# Side-chain requirements for a minibinder against a UPF0033 domain

A protein surface that mixes hydrophobic and charged groups poses a problem of balance: a partner must cover the nonpolar side chains without stripping water from charges it cannot compensate. The site considered here, on a UPF0033 domain-containing protein from Actinomycetota, was of this kind, and its partner was a 73-residue helical minibinder.

Target sequence: MTGPETLDCRGQRCPLPVIALARRLPELPVGAVLRVLADDPAAAVDIPAWCRMRGQEYVGAVTDGYDVRRLT

Starting binder sequence: MTKEEIKALLEARPFKDISSAINFFETMLKENPEISKEKASEKIQEAKNKIKSKGITTPEEAVKVAKEVLDEL

This is the structural model for those sequences.
């Protein structure tokens, strides 16, 4: 995989974006970045919390979303 | 998602109201491939029944009930 993949979860209420993140990230190679687009403000809490719990990297917020890197 | 992941996310943030907490729990169970849809429906209804019967009026108490029900899985 050569560029960041994007999951578009805009219009979905939490916890749907963090669920989609949890299902998709393990399918990508270690080191890959997944961009999760989400407009529910709760995603700003749920996604970093999930990353801490699962030992993945919360890269940071971007326009319309969040970047997460698979570490394990 | 494992039940430990679900519990951690339930604990990570406050919910605005009981309905938001129930919706979160319901969605987490319904979208969890490790739980049959029949078992998910059973546990969702169990949590709703406990919230009603205990007279719970805060989302924090509703989260505690949801965690109890998850521990029974």

All structures and effects on binding were computed predictions, and none was measured.

In the starting model, the binder's Met1 lay against target Val18, Ile19 and Ala22. Its first helix and the following loop reached toward target Asp46, Trp50, Met53 and Arg54, while its second helix covered target Pro15, Leu16 and Ile19. Each step altered the template, meaning the best design up to that point.

## The second helix and the surface around target Pro15

The first step, E31I, replaced a second-helix glutamate that rested on target Leu16 and Ile19 and formed a salt bridge with Arg23. With E31I, predicted binding came out weaker than for the template, and the substitution was dropped. The variant could not be placed reliably on the target. Glutamate may have suited this boundary by offering both methylene groups for packing and a polar tip.

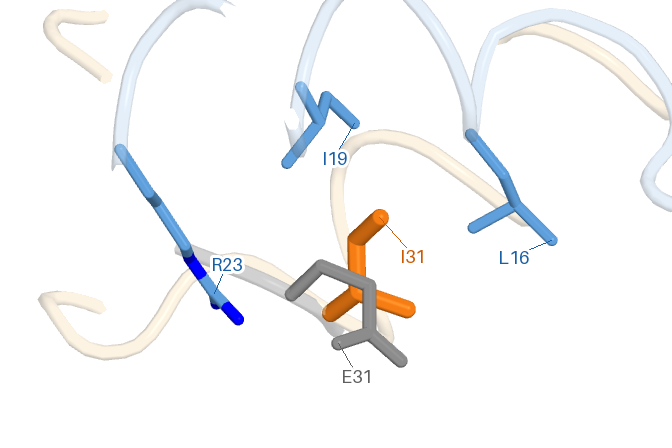
E31I beside target Leu16, Ile19 and Arg23, with the old side chain in gray, the new one in orange and target residues in blue. In every panel, a dashed line is a polar contact in that particular model; the text goes by what most predictions agree on, which may be fewer bonds.

In the same helix, Phe24 lay against target Pro15. The aromatic-to-thioether substitution F24M in the binder was predicted to leave binding essentially as it was, and was not retained. Methionine still met Pro15, suggesting that either hydrophobic group could supply this contact. Elsewhere, binder Glu5 gained a hydrogen bond to target Trp50, and binder Met28 lost contact with target Ile19.

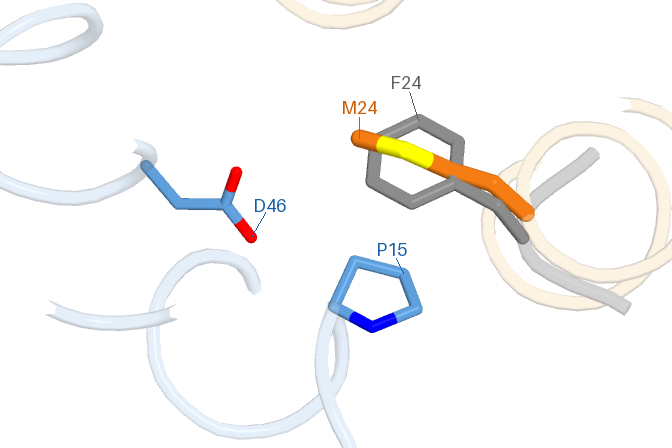
F24M with target Pro15 and Asp46.

Step 3, F24Y, added a hydroxyl to the ring that faced target Pro15. The predicted outcome, with the template as the point of comparison, was a gain, and Tyr24 was carried forward. Tyrosine packed against target Cys14, Pro15 and Asp46 and formed a hydrogen bond to Asp46, plausibly the source of the benefit. Binder Glu5 also settled against target Trp50, although binder Arg13 left target Ala42 and binder Glu31 lost its salt bridge to target Arg23.

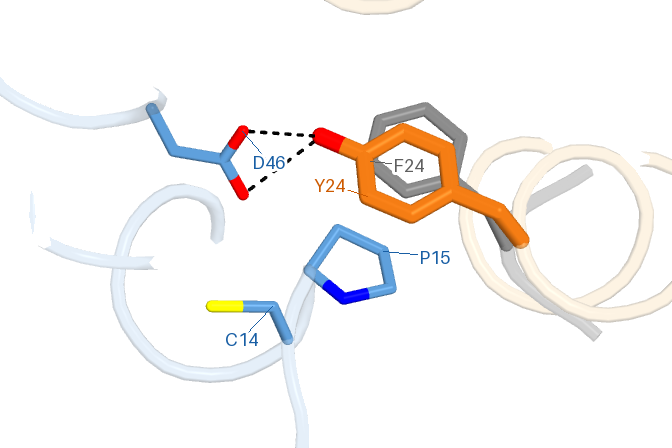
F24Y with target Cys14, Pro15 and Asp46.

## The outlying third helix and the face toward target Asp46 and Met53

Step 4, E38D, shortened a third-helix glutamate that had no persistent contact with the target. With E38D, computed binding came out about equal to that of the template, which was kept. Aspartate likewise found no partner, as expected for a conservative change away from the interface, although binder Glu5 no longer rested on target Trp50.

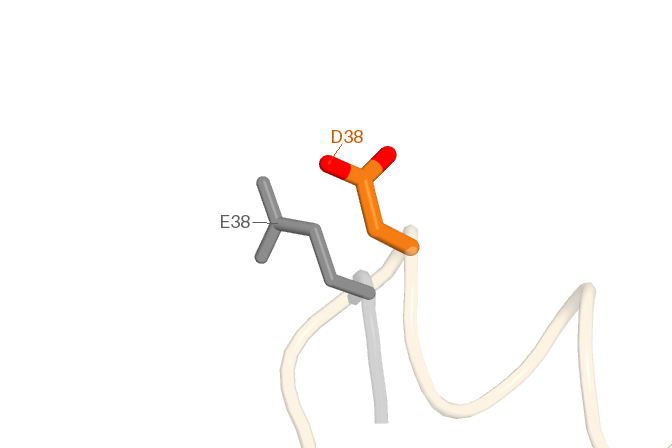
E38D, with no target residue near enough to be drawn.

Ala8, in the first helix, presented its methyl group to target Met53. Removing that group through A8G was predicted to strengthen binding, and Gly8 entered the template. Glycine only grazed Met53, but binder Leu9 now packed against it. Because glycine usually destabilizes a helix, the benefit probably arose at the interface, where the vacated space may have let Met53 approach the leucine.

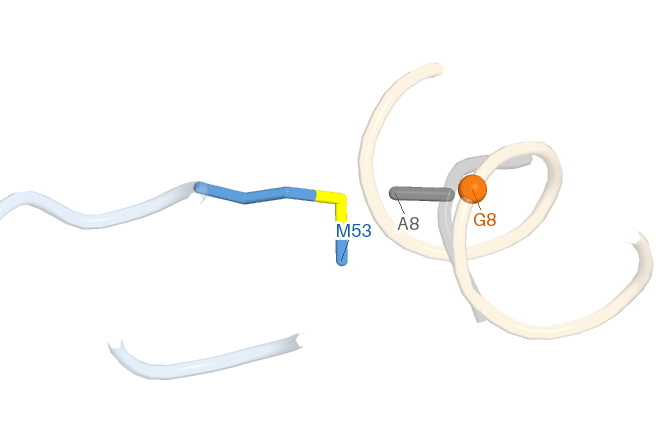
A8G beside target Met53.

Step 6, E4L, concerned a glutamate one turn earlier that made only glancing contact with target Met53. Relative to the template, the modelled outcome was neutral, and Glu4 stayed. Leucine engaged Met53 no more closely, so the position appeared too peripheral for added hydrophobicity to matter.

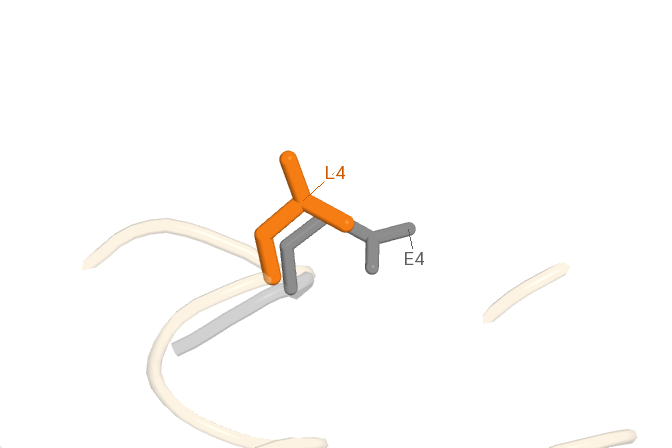
E4L, with no target residue close enough to be shown.

In the loop after the first helix, binder Arg13 formed a salt bridge with target Asp46. The charge-removing substitution R13N was predicted to strengthen binding and was adopted. Asparagine made a hydrogen bond to the same aspartate. An exposed salt bridge pays for desolvation and for ordering a long side chain, and the short amide may have satisfied Asp46 at lower cost.

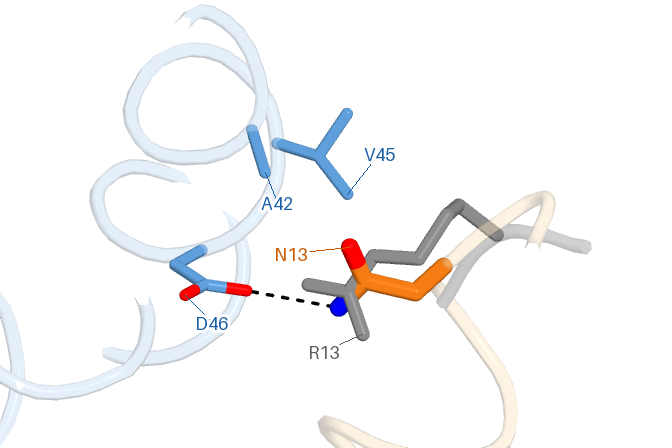
R13N with target Ala42, Val45 and Asp46.

Step 8 combined two first-helix substitutions, E5W/A12W. Glu5 had formed a salt bridge with target Arg54, while Ala12 had lightly brushed target Val45 and Ala49. With E5W/A12W, predicted binding came out far weaker than for the template, and both were discarded. Binder Trp5 spread over target Ala22, Trp50, Met53 and Arg54, whereas Trp12 scarcely reached target Val45 and Arg52. Binder Leu9 and Pro33 gained contact with target Val18 and Arg23, respectively, but binder Met1 came away from Val18 and Ile19. The lost salt bridge, the lost Met1 packing or the bulk of either indole could have been responsible.

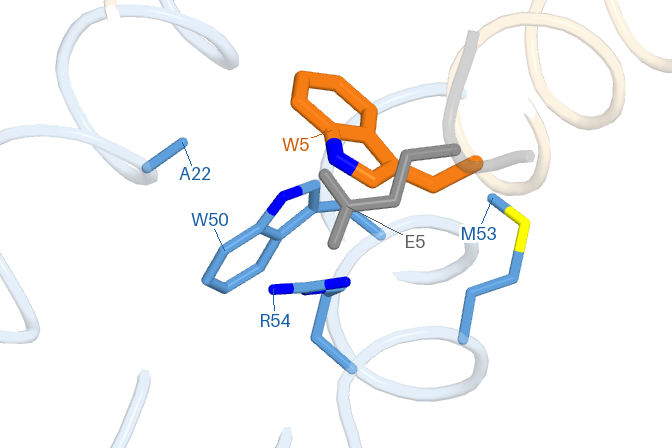
E5W with target Ala22, Trp50, Met53 and Arg54.

## The patch from target Cys14 to Asp46 and its margins

Step 9, Y24F, removed the hydroxyl from the tyrosine that contacted target Cys14, Pro15 and Asp46. The predicted outcome against the template was a loss, so Tyr24 remained. Phenylalanine preserved the packing against those residues but could not form the hydrogen bond to Asp46. This comparison supported the inference that tyrosine's advantage lay in its hydroxyl.

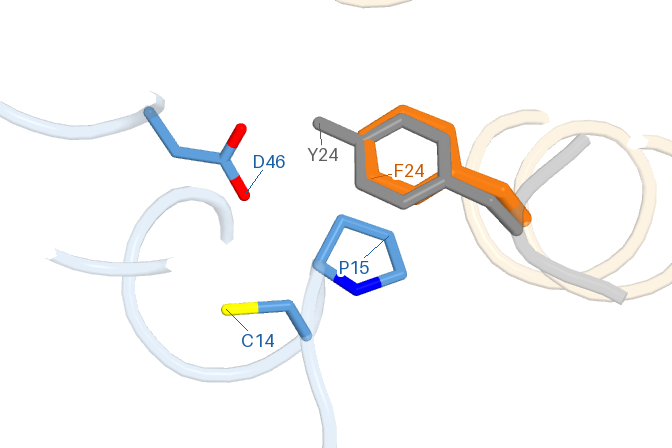
Y24F with target Cys14, Pro15 and Asp46.

One turn along the second helix, Thr27 sat against target Pro15 and Leu16. The enlarging substitution T27F in the binder was predicted to weaken binding severely and was rejected. No dependable bound arrangement emerged, leaving the new contacts unknown. A phenyl ring may simply have been too large for the space that threonine occupied.

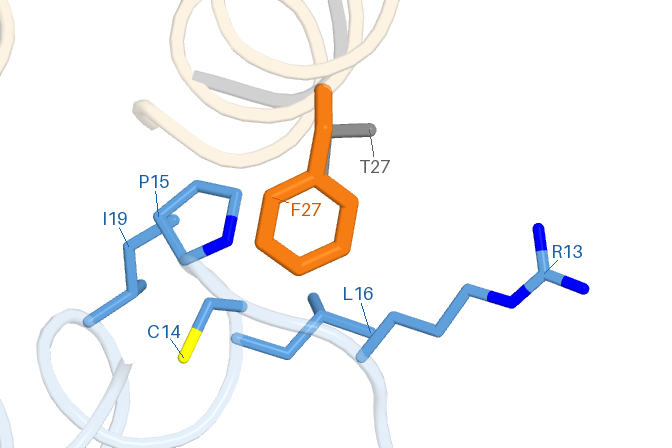
T27F laid onto the template's pose, with target Arg13, Cys14, Pro15, Leu16 and Ile19.

Step 11 introduced A12W alone, replacing the alanine that skimmed target Val45 and Ala49. With the template as the point of comparison, the computed outcome was a large loss, and Ala12 was kept. Tryptophan did pack against target Ala49 and Arg52, so the contacts alone did not explain the result; its bulk may have hindered the seating of the first helix. A12W was thus sufficient for a loss like that in step 8, and the separate effect of E5W remained unknown.

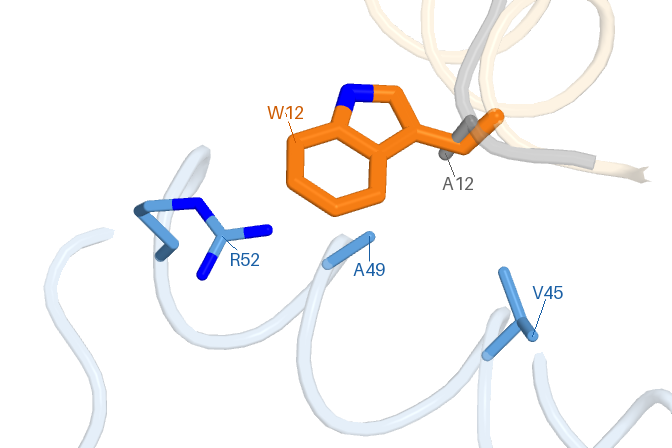
A12W with target Val45, Ala49 and Arg52.

Step 12, A12D/Y24F, changed the same alanine together with the tyrosine that was hydrogen-bonded to target Asp46. With this pair, modelled binding came out far weaker than for the template, which stood unchanged. The complex was too uncertain for contacts to be assigned. Since Y24F alone had cost less, Asp12 probably added to the penalty, perhaps by bringing a negative charge near Asp46.

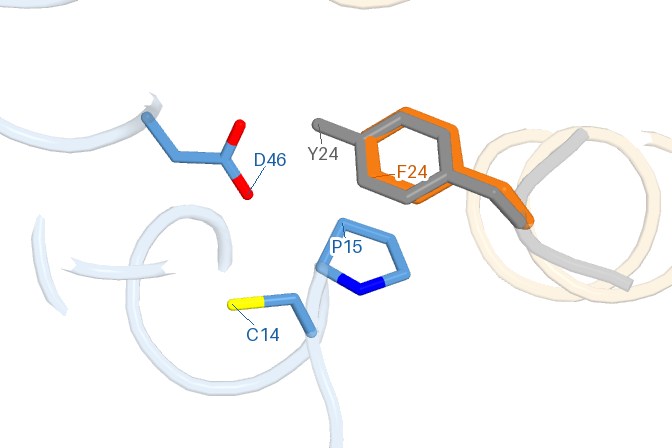
The Y24F substitution of A12D/Y24F, with target Cys14, Pro15 and Asp46.

Step 13, E5R/E31H, altered acidic residues in separate helices. Glu5 had paired with target Arg54, and Glu31 had lain on target Leu16 and Ile19 with a backbone hydrogen bond to Arg23. This double substitution in the binder was predicted to weaken binding greatly and was set aside. The variant had no well-defined placement. Repulsion between binder Arg5 and target Arg54 was a reasonable explanation, but it could not be separated from the effect of the histidine.

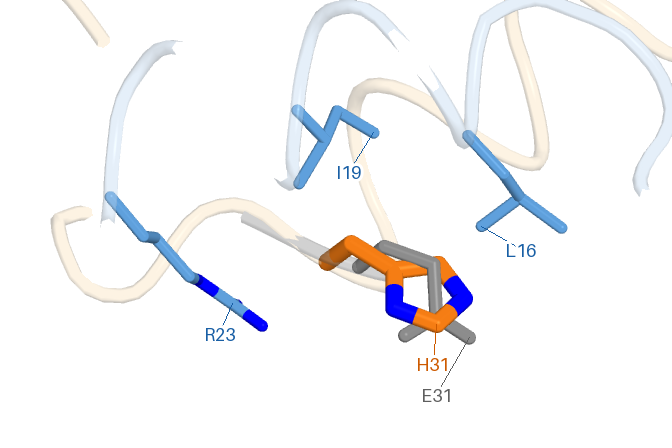
E31H with target Leu16, Ile19 and Arg23.

Step 14, Y24Q/P33K, replaced the tyrosine over target Cys14, Pro15 and Asp46 and a loop proline that just reached target Arg23. The predicted outcome relative to the template was a large loss, and neither substitution was retained. Gln24 kept only the contact with Pro15, and Lys33 found no stable partner. Binder Met28 left target Ile19, while binder Leu9 gained target Val18. Glutamine apparently could not stand in for a hydroxyl held on a rigid ring, although a more flexible loop or a positive charge near Arg23 may also have contributed.

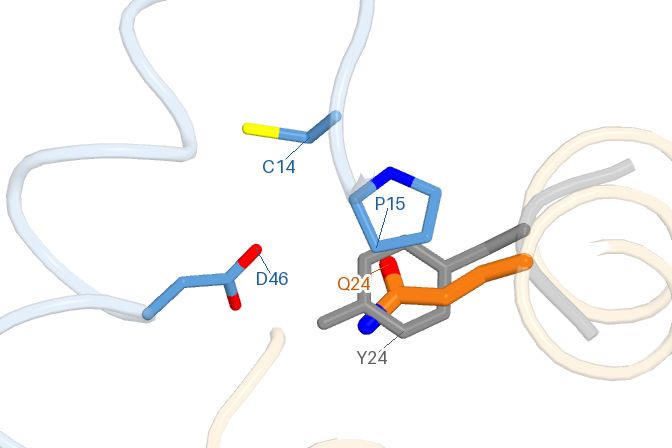
Y24Q with target Cys14, Pro15 and Asp46.

## The nonpolar surfaces at target Met53 and Ile19

Step 15, L9E, placed a carboxylate where a first-helix leucine had packed against target Asp46 and Met53. With L9E, predicted binding came out far weaker than for the template, and Leu9 was preserved. No trustworthy complex was obtained. Partial burial of a charge beside the acidic Asp46 would be expected to incur both desolvation and repulsion.

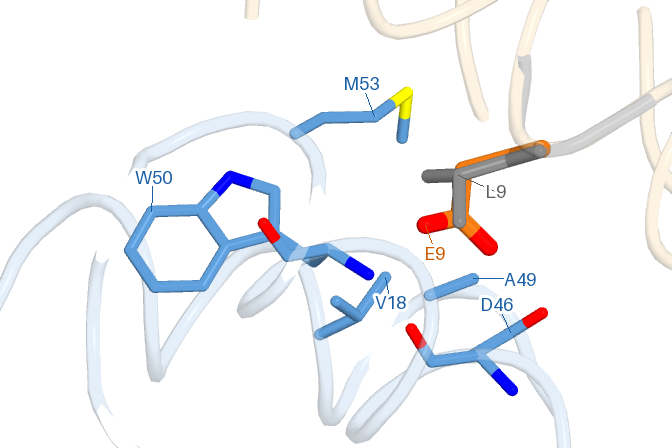
L9E laid onto the template's pose, with target Val18, Asp46, Ala49, Trp50 and Met53.

Step 16 exchanged the same leucine, with its contacts to target Asp46 and Met53, for a neutral amide. The polar substitution L9Q in the binder was also predicted to weaken binding sharply, and the template was unchanged. Glutamine made backbone hydrogen bonds with target Asp46 and Trp50 and lay against Trp50 and Met53. Binder Glu5 gained contact with Met53, while binder Met1 lost target Val18. That even an uncharged, hydrogen-bonded replacement fared poorly suggested a need for hydrophobic character here.

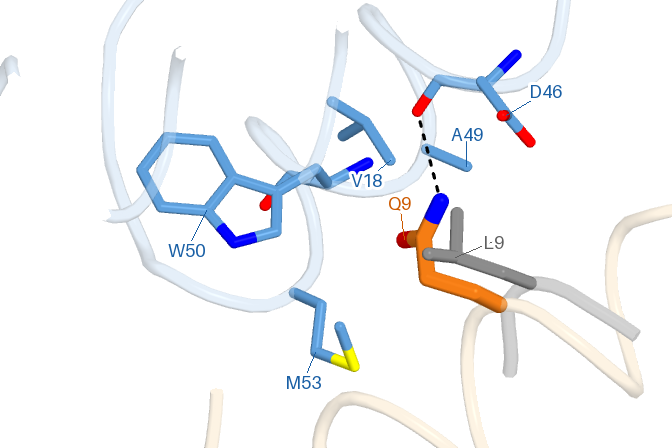
L9Q with target Val18, Asp46, Ala49, Trp50 and Met53.

Step 17, G8M, put a long side chain on the glycine that grazed target Met53. Against the template, the computed outcome was a loss, and Gly8 stayed. Both Met8 and Glu5 of the binder now packed on Met53, yet the added contact brought no net benefit. Glycine had outperformed alanine and methionine alike, consistent with a position where leaving room mattered more than filling it.

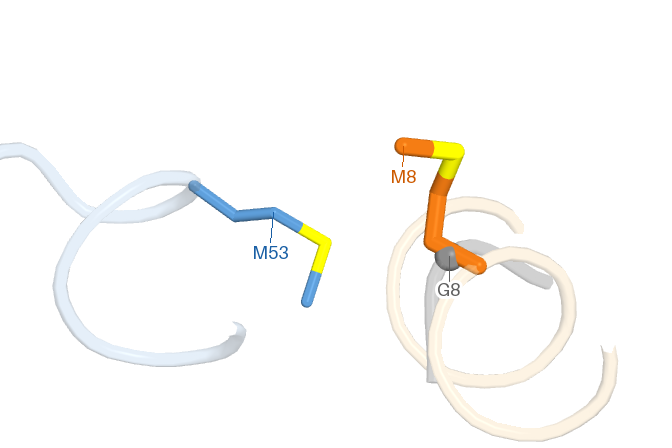
G8M beside target Met53.

Step 18, T2S/M28A, trimmed a threonine near the amino terminus that had no lasting target contact, along with a second-helix methionine that lay on target Pro15 and Ile19. With T2S/M28A, predicted binding came out stronger than for the template, and both were carried forward. Ser2 remained unengaged, and Ala28 touched Pro15 and Ile19 only lightly. A smaller residue at position 28 may have eased the approach of the helix, but no new contact accounted for the gain, and neither substitution was examined alone.

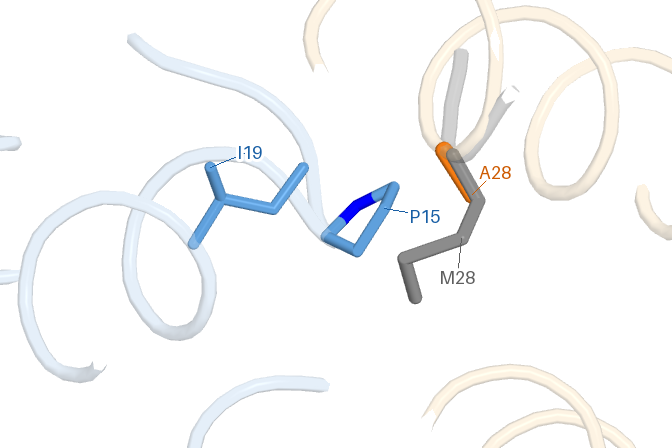
M28A with target Pro15 and Ile19.

## The interface as a whole

The best design overall carried T2S/A8G/R13N/F24Y/M28A. Its predicted binding was far stronger than that of the starting design, and its interface was modelled with confidence.

Final binder sequence: MSKEEIKGLLEANPFKDISSAINYFETALKENPEISKEKASEKIQEAKNKIKSKGITTPEEAVKVAKEVLDEL

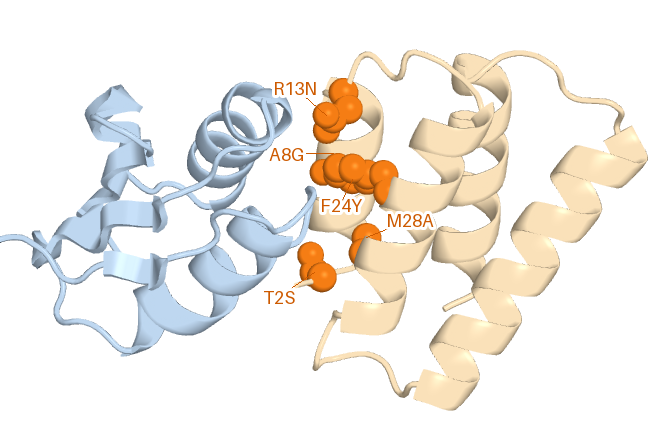
The whole final complex, with the target in pale blue, the binder in pale orange and the side chains that differ from the start as orange spheres.

The predictions favored an interface built on binder positions 24, 13 and 9. Tyrosine at 24 covered target Cys14 and Pro15 while hydrogen-bonding to Asp46, asparagine at 13 gave that aspartate another neutral partner, and leucine at 9 supplied hydrophobic packing against target Met53. Around these, binder Met1 covered target Val18 and Ile19, and binder Pro33 rested on target Arg23. Glutamate was preferred to isoleucine at binder position 31, beside target Leu16. Binder Glu5 kept its salt bridge to target Arg54, although its own contribution was never isolated.

The predictions also favored small side chains where the binder's helices faced the target: glycine at 8, alanine at 12, threonine at 27 and, less certainly, alanine at 28. The substitutions at positions 4 and 38 made little difference. By these models, a binder for this site should avoid bulk at 8, 12 and 27, polar or charged residues at 9, loss of the phenolic hydroxyl at 24, and probably an acid at 12.